# Shaping a nanobody against an Aquirhabdus Hpt domain protein

The target is an Hpt domain-containing protein from Aquirhabdus, possibly just one domain of it.

Target sequence: MSISNNAQINELQSLLGKDGFQGFLSSYLNDSQSYMKTIQSAYEQNDNALGLTAVHSLKGEIANIGATELGTLCQKLEIEFKAGQLKNSDVIIQAIQDELQKVNSSLRELL

Starting nanobody (113 residues): QVQLQESGGGLVQAGGSLRLSCAASGNIFVNKPVGWYRQAPGKEREFVAAILRMDRTYYADSVKGRFTISRDNAKNTVYLQMNSLKPEDTAVYYCASGGQKYWGQGTQVTVSS

Modelled complex:
């Protein structure tokens, strides 16, 4: 099932109506990119606290759009920032970036 | 089976405040989107406010800055704090969940001049 036609997206469209959903979607697209940039910066600066906060926020945004694979990746990265052991963080961050791009490209079609 | 119950409505003077509650009976629905709607006599039901997963909120323009939606997950309850009430806020207020699949019975809010 594509991201643009899943239960969570349908629930929001019904709950918020057309204008409300487009407002939500515009905010989500901006905020998710901002959190992604913060995650990359936090990793480069070895700032685990900033990284943890940013990935937690991104995970929260993803919960409302039902992007399960992206959510799983965010959870893995959250664990690494929390532990302070960045064994696979560069690989996980790239996977998040790639998946977020695919998800957000699909969601832009609903604007 | 999900059952929603609104409460807290009543008669209030313009400029006054009320707090509405929407309690779910039975099972807890943690972090589910919940919306408030209202219907004045002779008008269509209209969106008022919503609280989404991770407590992200949205408001209709007509209530923005005056109304605040919030949630207490421990009590399985969503609140609508209504300040600076106007006569045009007079309506039956409903909460809904499941993308409008489940509705409460409604609570009357009457704002007198």
């Amino acid at each position: 099932m594509s991201i643009s036609n899943n239960a969570q997206i349908n629930e929001l469209q019904s709950l918020l109506g057309k204008d409300g959903f487009q407002g939500f979607l515009s905010s989500y697209l901006n905020d998710s990119q901002s959190y992604m940039k913060t995650i990359q910066s936090a990793y480069e600066q070895n700032d685990n606290a900033l990284g943890l906060t940013a990935v937690h926020s991104l995970k929260g945004e993803i919960a409302n759009i039902g992007a399960t694979e992206l959510g799983t990746l965010c959870q893995k990265l959250e664990i690494e920032f929390k532990a302070g052991q960045l064994k696979n963080s560069d690989v996980i961050i790239q996977a998040i970036q790639d998946e977020l791009q695919k998800v957000n490209s699909s969601l832009r079609e609903l604007l | 089976q999900v059952q929603l119950q609104e409460s807290g409505g009543g008669l209030v003077q313009a400029g006054g405040s009320l707090r509405l509650s929407c309690a779910a009976s039975g099972n807890i629905f943690v972090n589910k989107p919940v919306g408030w709607y209202r219907q004045a006599p002779g008008k269509e039901r209209e969106f008022v406010a919503a609280i989404l997963r991770m407590d992200r909120t949205y408001y209709a323009d007509s209530v923005k800055g005056r109304f605040t939606i919030s949630r207490d997950n421990a009590k399985n309850t969503v609140y609508l704090q209504m300040n600076s009430l106007k006569p045009e806020d007079t309506a039956v207020y409903y909460c809904a969940s499941g993308g409008q699949k489940y509705w409460g019975q409604g609570t009357q809010v009457t704002v007198s001049s």

Every structure and outcome here comes from a model's prediction, not from an experiment. Numbering is sequential along each chain, not by an antibody scheme.

The starting design lies against the target's helices. Its Pro33, Tyr37, Phe47, Leu52 and Tyr58 cover a greasy patch formed by target Leu12, Leu15, Leu16 and Phe24. In CDR2, Arg53 forms a salt bridge with target Glu11, and Arg56 with target Asp31 and Glu61. CDR3 hydrogen-bonds to target Ser14.

Each mutant is compared with the template, the best design so far. All substitutions are in the nanobody.

## Val34 to Leu, Leu52 to Asn

Q: Val34 grazes target Leu15, and Leu52 rests on target Leu12, Leu16 and Phe24. What do Leu34 and Asn52 do?

A: Predicted binding is greatly reduced, and no reliable pose emerges. Polar Asn probably suits the greasy patch poorly, though Leu34 may share the blame.

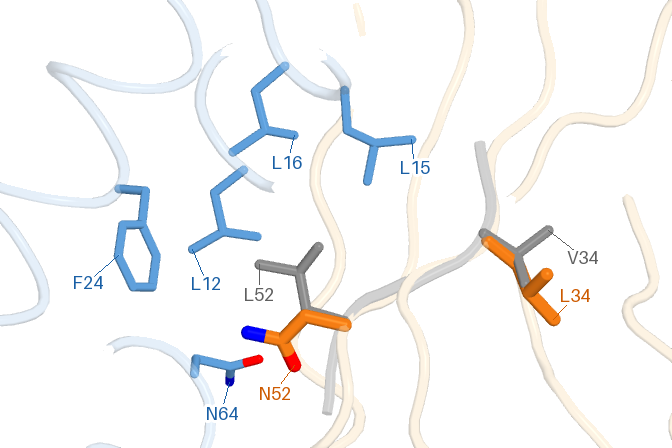
Leu52 to Asn and Val34 to Leu, overlaid on the earlier pose near target Leu15, Leu16 and Phe24, with old side chains gray, new ones orange and target residues blue. In every panel, a dashed line is a polar contact in that particular model; the text follows the consensus of the predictions, so the two can differ.

## Met54 to Gly, Arg56 to Ile

Q: Met54 touches target Gly60, while Arg56 lies on target Phe24 and makes its two salt bridges. How do Gly54 and Ile56 compare?

A: Predicted binding is essentially unchanged, so the template stays. Gly54 hardly reaches the target, and Ile56 packs against target Glu61. The salt bridges may contribute little, perhaps because water competes for the charges.

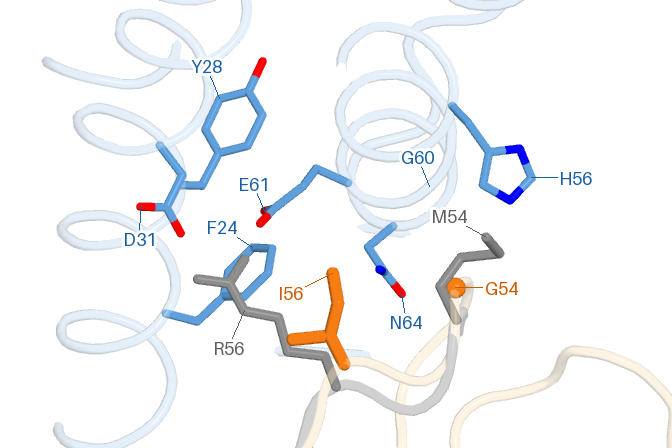
Arg56 to Ile and Met54 to Gly, with target Phe24, Asp31, Gly60 and Glu61.

## Gly35 to Phe, Tyr58 to Thr

Q: Gly35 just brushes target Leu15, and Tyr58 leans on target Phe24. What follows from Phe35 and Thr58?

A: Predicted affinity increases greatly, and this becomes the template. Phe35 covers target Leu15 and Leu16. Thr58 nestles against target Leu16, Gly20 and Phe24, hydrogen-bonding to the backbone of the last two. Arg53 loses its salt bridge, and nanobody Asp61 nears the like-charged target Asp19. Filling a gap while trimming a bulky ring plausibly allows a closer fit.

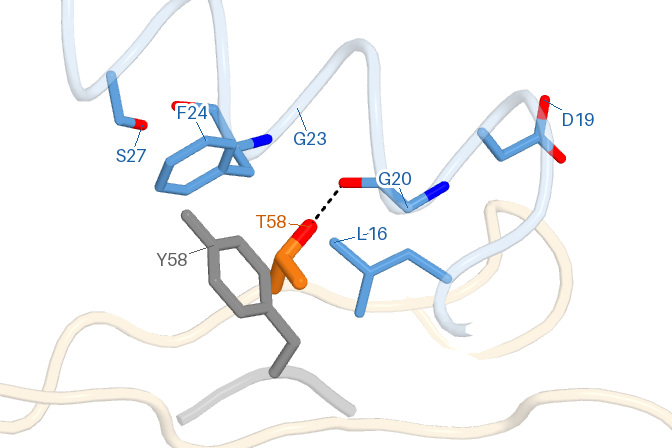
Tyr58 to Thr, with target Leu16, Gly20 and Phe24.

## Phe35 to Gly, Arg56 to Gly

Q: Phe35 covers target Leu15 and Leu16, and Arg56 contacts target Phe24, Ser27, Asp31 and Glu61. What if both become Gly?

A: The mutant is expected to be a much weaker binder. The pose shifts, Gly35 only skims target Leu15, and Gly56 makes no lasting contact. Lost packing at either site could be responsible.

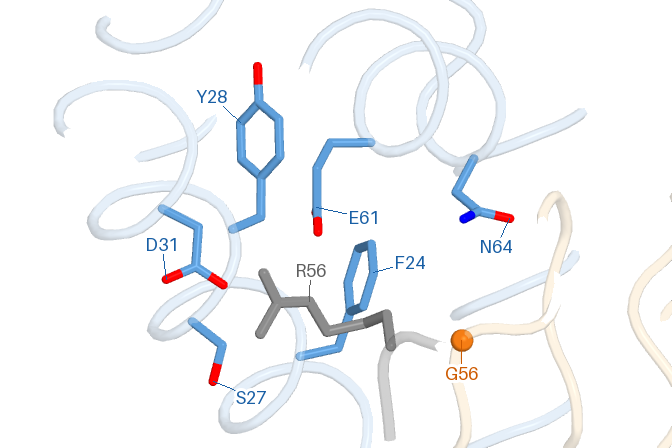
Arg56 to Gly, with target Phe24, Ser27, Asp31 and Glu61.

## Leu52 to Arg, Gly99 to Ser

Q: Leu52 now sits on target Phe24 and Asn64, and Gly99 grazes target Glu11 and Leu15. How do Arg52 and Ser99 fare?

A: They underperform badly in silico, with no dependable pose. A charge beside the nonpolar patch is a likely cause, but Ser99 is not ruled out.

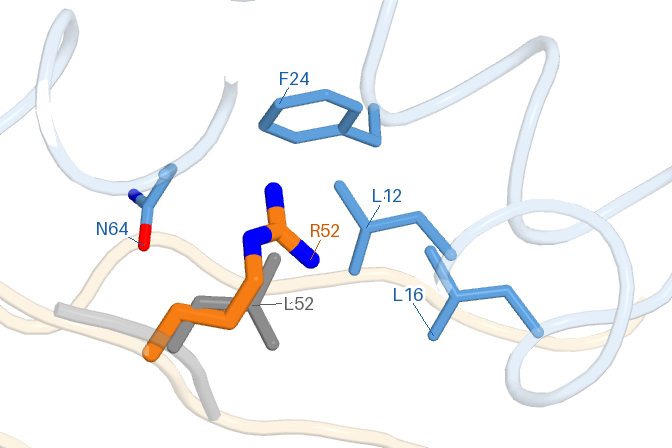
Leu52 to Arg, overlaid on the earlier pose near target Phe24 and Asn64.

## Leu52 to Phe, Arg56 to Gln

Q: Leu52 and Arg56 share target Phe24, and Arg56 retains its salt bridges. What changes with Phe52 and Gln56?

A: Predicted affinity holds about level, and neither is kept. Phe52 spans target Leu12, Leu16, Phe24 and Asn64. Gln56 hydrogen-bonds to target Asn64 and the Phe24 backbone. These contacts may simply offset the lost salt bridges.

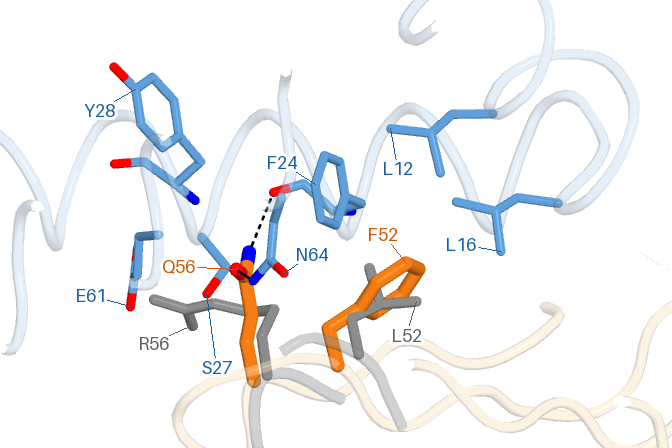
Arg56 to Gln and Leu52 to Phe, with target Leu12, Leu16, Phe24 and Asn64.

## Arg56 to Ile, Gly99 to Ser

Q: Arg56 pairs with target Asp31 and Glu61, and Gly99 lies lightly on target Glu11 and Leu15. What about Ile56 and Ser99?

A: The pair is expected to hurt binding. Ile56 touches target Phe24 and Glu61, Ser99 finds no steady partner, and nanobody Gln100 leaves target Leu15. Ile56 was tolerated earlier, but with another partner and template, so the cause is uncertain.

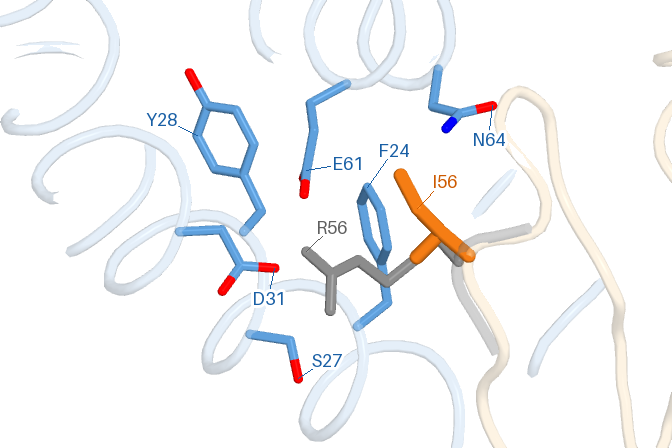
Arg56 to Ile, with target Phe24, Asp31 and Glu61.

## Leu52 to Ile, Gly99 to Arg

Q: Leu52 meets target Phe24 and Asn64, while Gly99 scarcely meets target Glu11 and Leu15. What do Ile52 and Arg99 bring?

A: Predicted affinity decreases sharply, and the model cannot settle on a pose. Ile is as greasy as Leu but branches nearer the backbone, so shape may matter here. Arg99's share is unknown.

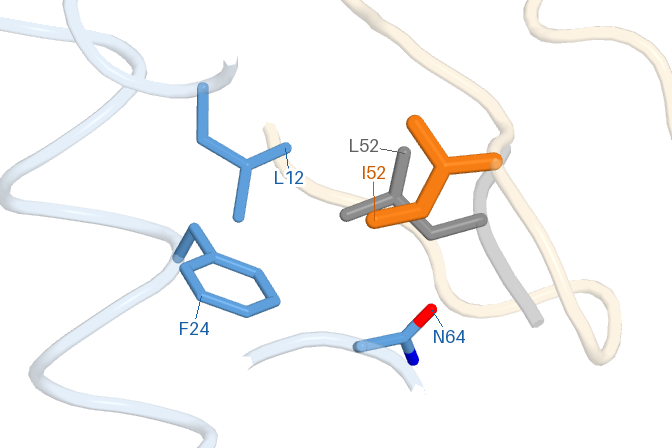
Leu52 to Ile, with target Leu12, Phe24 and Asn64.

## Arg56 to Ile, Thr58 to Tyr

Q: Arg56 holds its salt bridges, and Thr58 bonds to the backbone of target Gly20 and Phe24. How do Ile56 and Tyr58 perform?

A: Predicted binding is severely reduced, with no trustworthy pose. The starting design accommodates Tyr58, but the fit adopted with Phe35 may leave no room for it.

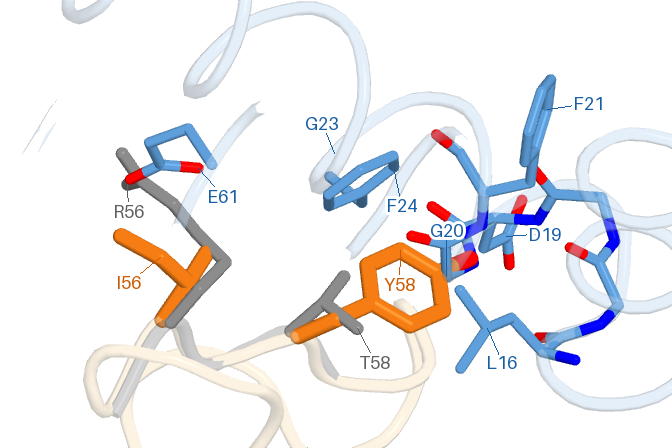
Thr58 to Tyr and Arg56 to Ile, overlaid on the earlier pose near target Gly20, Phe24 and Glu61.

## Arg56 to Met, Gly99 to Arg

Q: Arg56 reaches across target Phe24 and Ser27 to the two acids, and Gly99 brushes target Glu11 and Leu15. What happens with Met56 and Arg99?

A: Predicted binding is improved, and both enter the template. Met56 packs against target Phe24, Ser27, Tyr28 and Glu61, and Arg99 forms a salt bridge with target Glu11. Flexible, nonpolar Met seems suited to the aromatic rings, though either substitution could supply the gain. Arg99 is evidently tolerated, which points to Ile52 in the earlier loss.

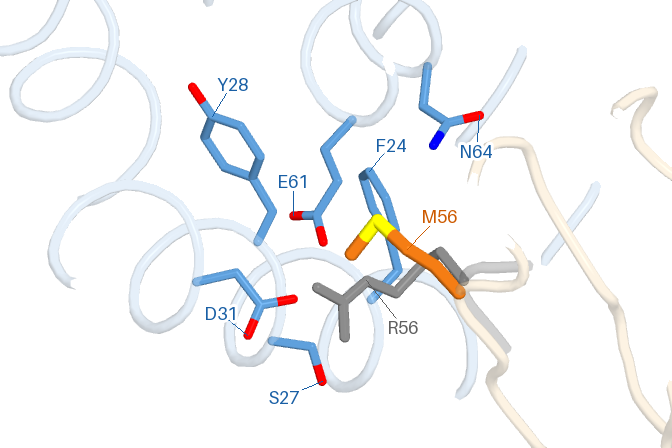
Arg56 to Met, with target Phe24, Ser27, Tyr28 and Glu61.

## Met56 to Glu, Gln100 to Trp

Q: Met56 lies among target Phe24, Ser27, Tyr28 and Glu61, and Gln100 touches target Leu15. What comes of Glu56 and Trp100?

A: A far weaker binder is expected, and its pose is unresolved. Target Asp31 and Glu61 probably repel Glu56, and bulky Trp100 may add strain.

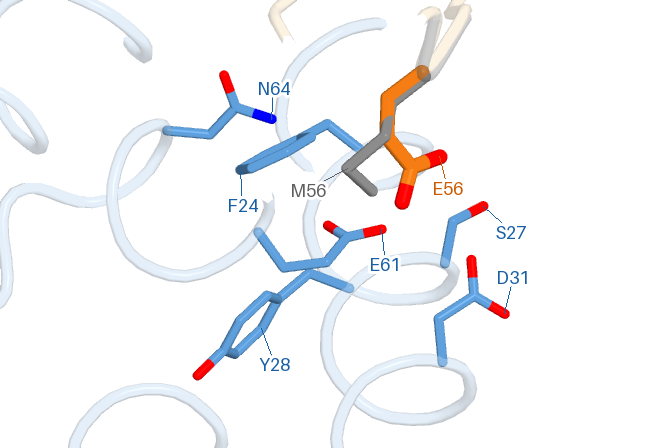
Met56 to Glu, with target Tyr28, Asp31 and Glu61.

## Leu52 to Met, Thr58 to His

Q: Leu52 contacts target Phe24, and Thr58 fits against target Leu16, Gly20 and Phe24. How does the design take Met52 and His58?

A: It underperforms heavily in silico and yields no convincing pose. The His ring may not fit where Thr bonds to the target backbone, although Met52 could also contribute.

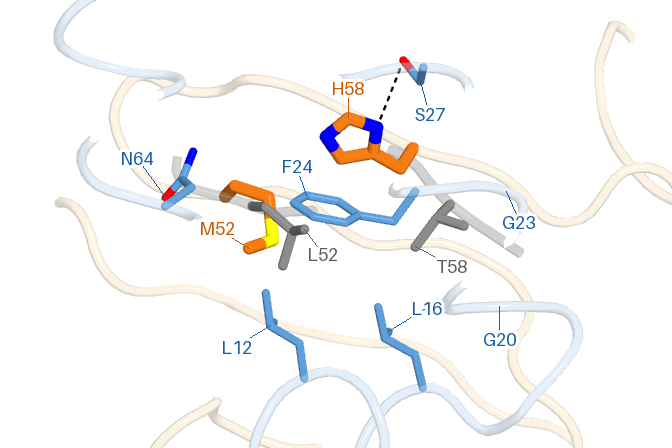
Thr58 to His and Leu52 to Met, with target Leu16, Gly20 and Phe24.

## Met56 to Gly, Arg99 to Gly

Q: Met56 packs against target Phe24 and Tyr28, and Arg99 pairs with target Glu11. What if each becomes Gly?

A: Predicted affinity decreases steeply. Gly56 has no stable contact, and Gly99 loses the salt bridge. Both mutants with Gly56 fare badly, suggesting this position needs a side chain.

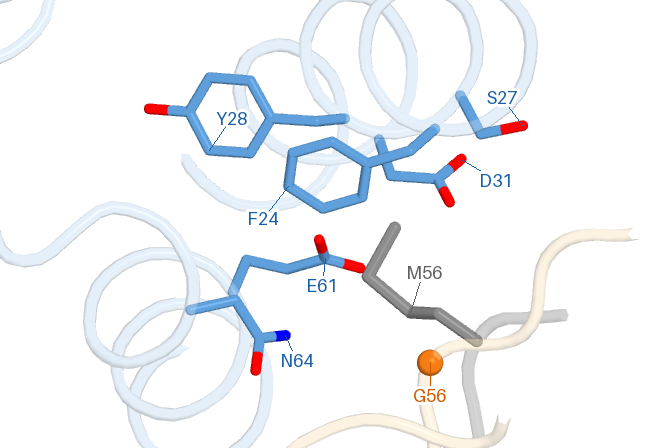
Met56 to Gly, with target Phe24, Ser27, Tyr28 and Glu61.

## Met54 to Tyr, Gln100 to Lys

Q: Met54 now touches target Ser57, Gly60 and Glu61, and Gln100 rests on target Leu15. What is the effect of Tyr54 and Lys100?

A: Predicted binding is reduced. Lys100 still meets target Leu15, but Tyr54 keeps only target Gly60. A rigid ring may sit awkwardly against this helix, though the new charge could matter too.

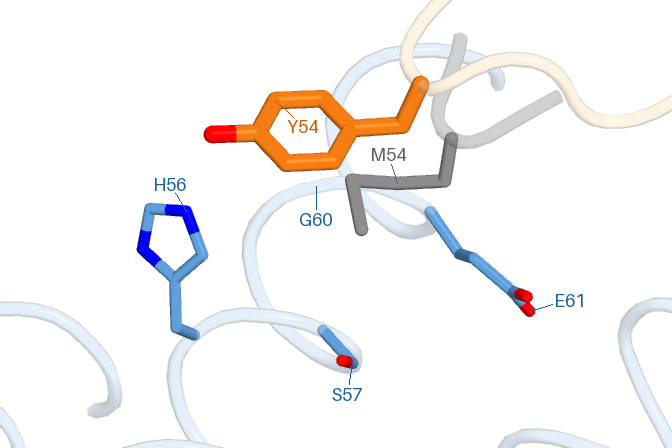
Met54 to Tyr, with target Ser57, Gly60 and Glu61.

## Phe35 to Leu, Thr58 to Phe

Q: Phe35 covers target Leu15 and Leu16, and Thr58 hydrogen-bonds to target Gly20 and Phe24. How do Leu35 and Phe58 rank?

A: They are expected to hurt binding greatly. Leu35 keeps both leucine contacts, whereas Phe58 lies on target Gly23 and Phe24 without the hydrogen bonds. That makes Phe58 the likelier cause, in line with Tyr and His here.

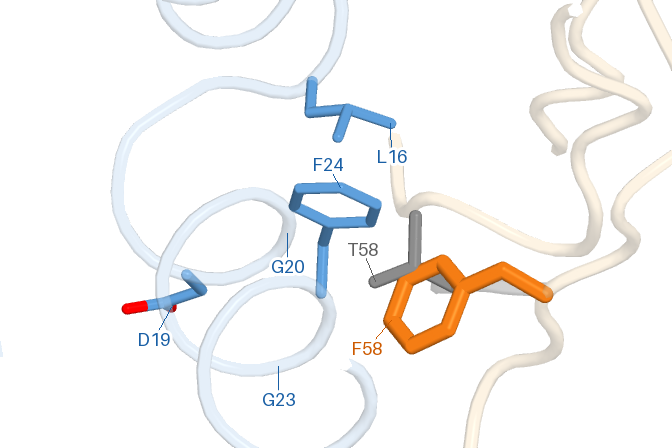
Thr58 to Phe, with target Gly20, Gly23 and Phe24.

## Phe29 to Asp, Met54 to Gly

Q: Phe29 has no steady target contact, and Met54 lies on target Ser57, Gly60 and Glu61. Where do Asp29 and Gly54 lead?

A: This mutant outperforms the template in silico and replaces it. Asp29 stays clear of the target, and Gly54 only skims target Gly60 and Glu61. The contacts do not explain the gain.

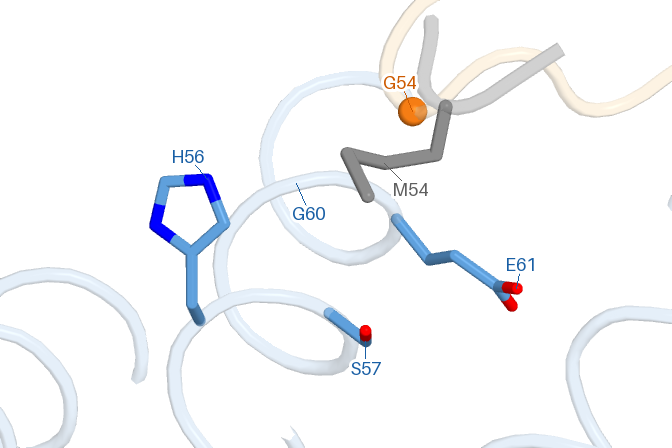
Met54 to Gly, with target Ser57, Gly60 and Glu61.

## The resulting design

That last mutant is the overall best, with predicted binding greatly improved over the start and a confidently modelled interface. It carries Asp29, Phe35, Gly54, Met56, Thr58 and Arg99.

Final sequence: QVQLQESGGGLVQAGGSLRLSCAASGNIDVNKPVFWYRQAPGKEREFVAAILRGDMTTYADSVKGRFTISRDNAKNTVYLQMNSLKPEDTAVYYCASGRQKYWGQGTQVTVSS

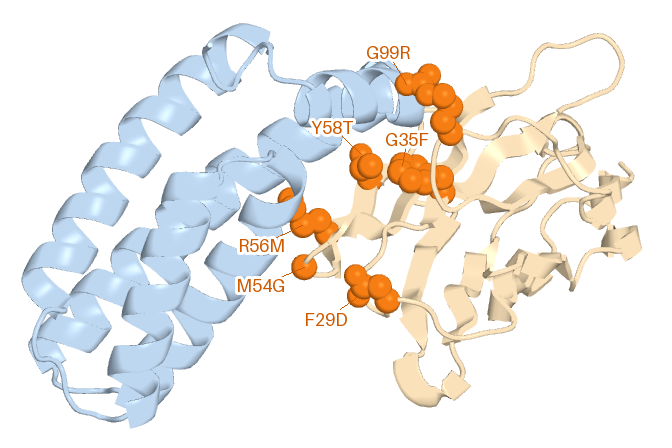
The whole final complex, with the target pale blue, the nanobody pale orange and side chains that differ from the start as orange spheres.

## What the target wants

The predictions favor close nonpolar packing on target Leu15, Leu16 and Phe24. Phe35 and Phe47 cover the leucines, while Tyr37 and Arg53 add hydrogen bonds to target Leu15 and Asn64. Position 58 appears to need a small hydrogen-bonding side chain such as Thr, able to approach target Gly20. Position 56 suits a long nonpolar one such as Met, and position 52 suits Leu, with Phe tolerated.

Position 54 can do without a side chain. Arg99 is less certain, since its salt bridge is not among the final design's main contacts, and nanobody Asp61 remains near a like charge, target Asp19.

The predictions argue against rings at 58, Gly or Glu at 56, and Asn, Arg, Ile or possibly Met at 52. Because every mutant carries two substitutions, these single-position preferences remain inferences.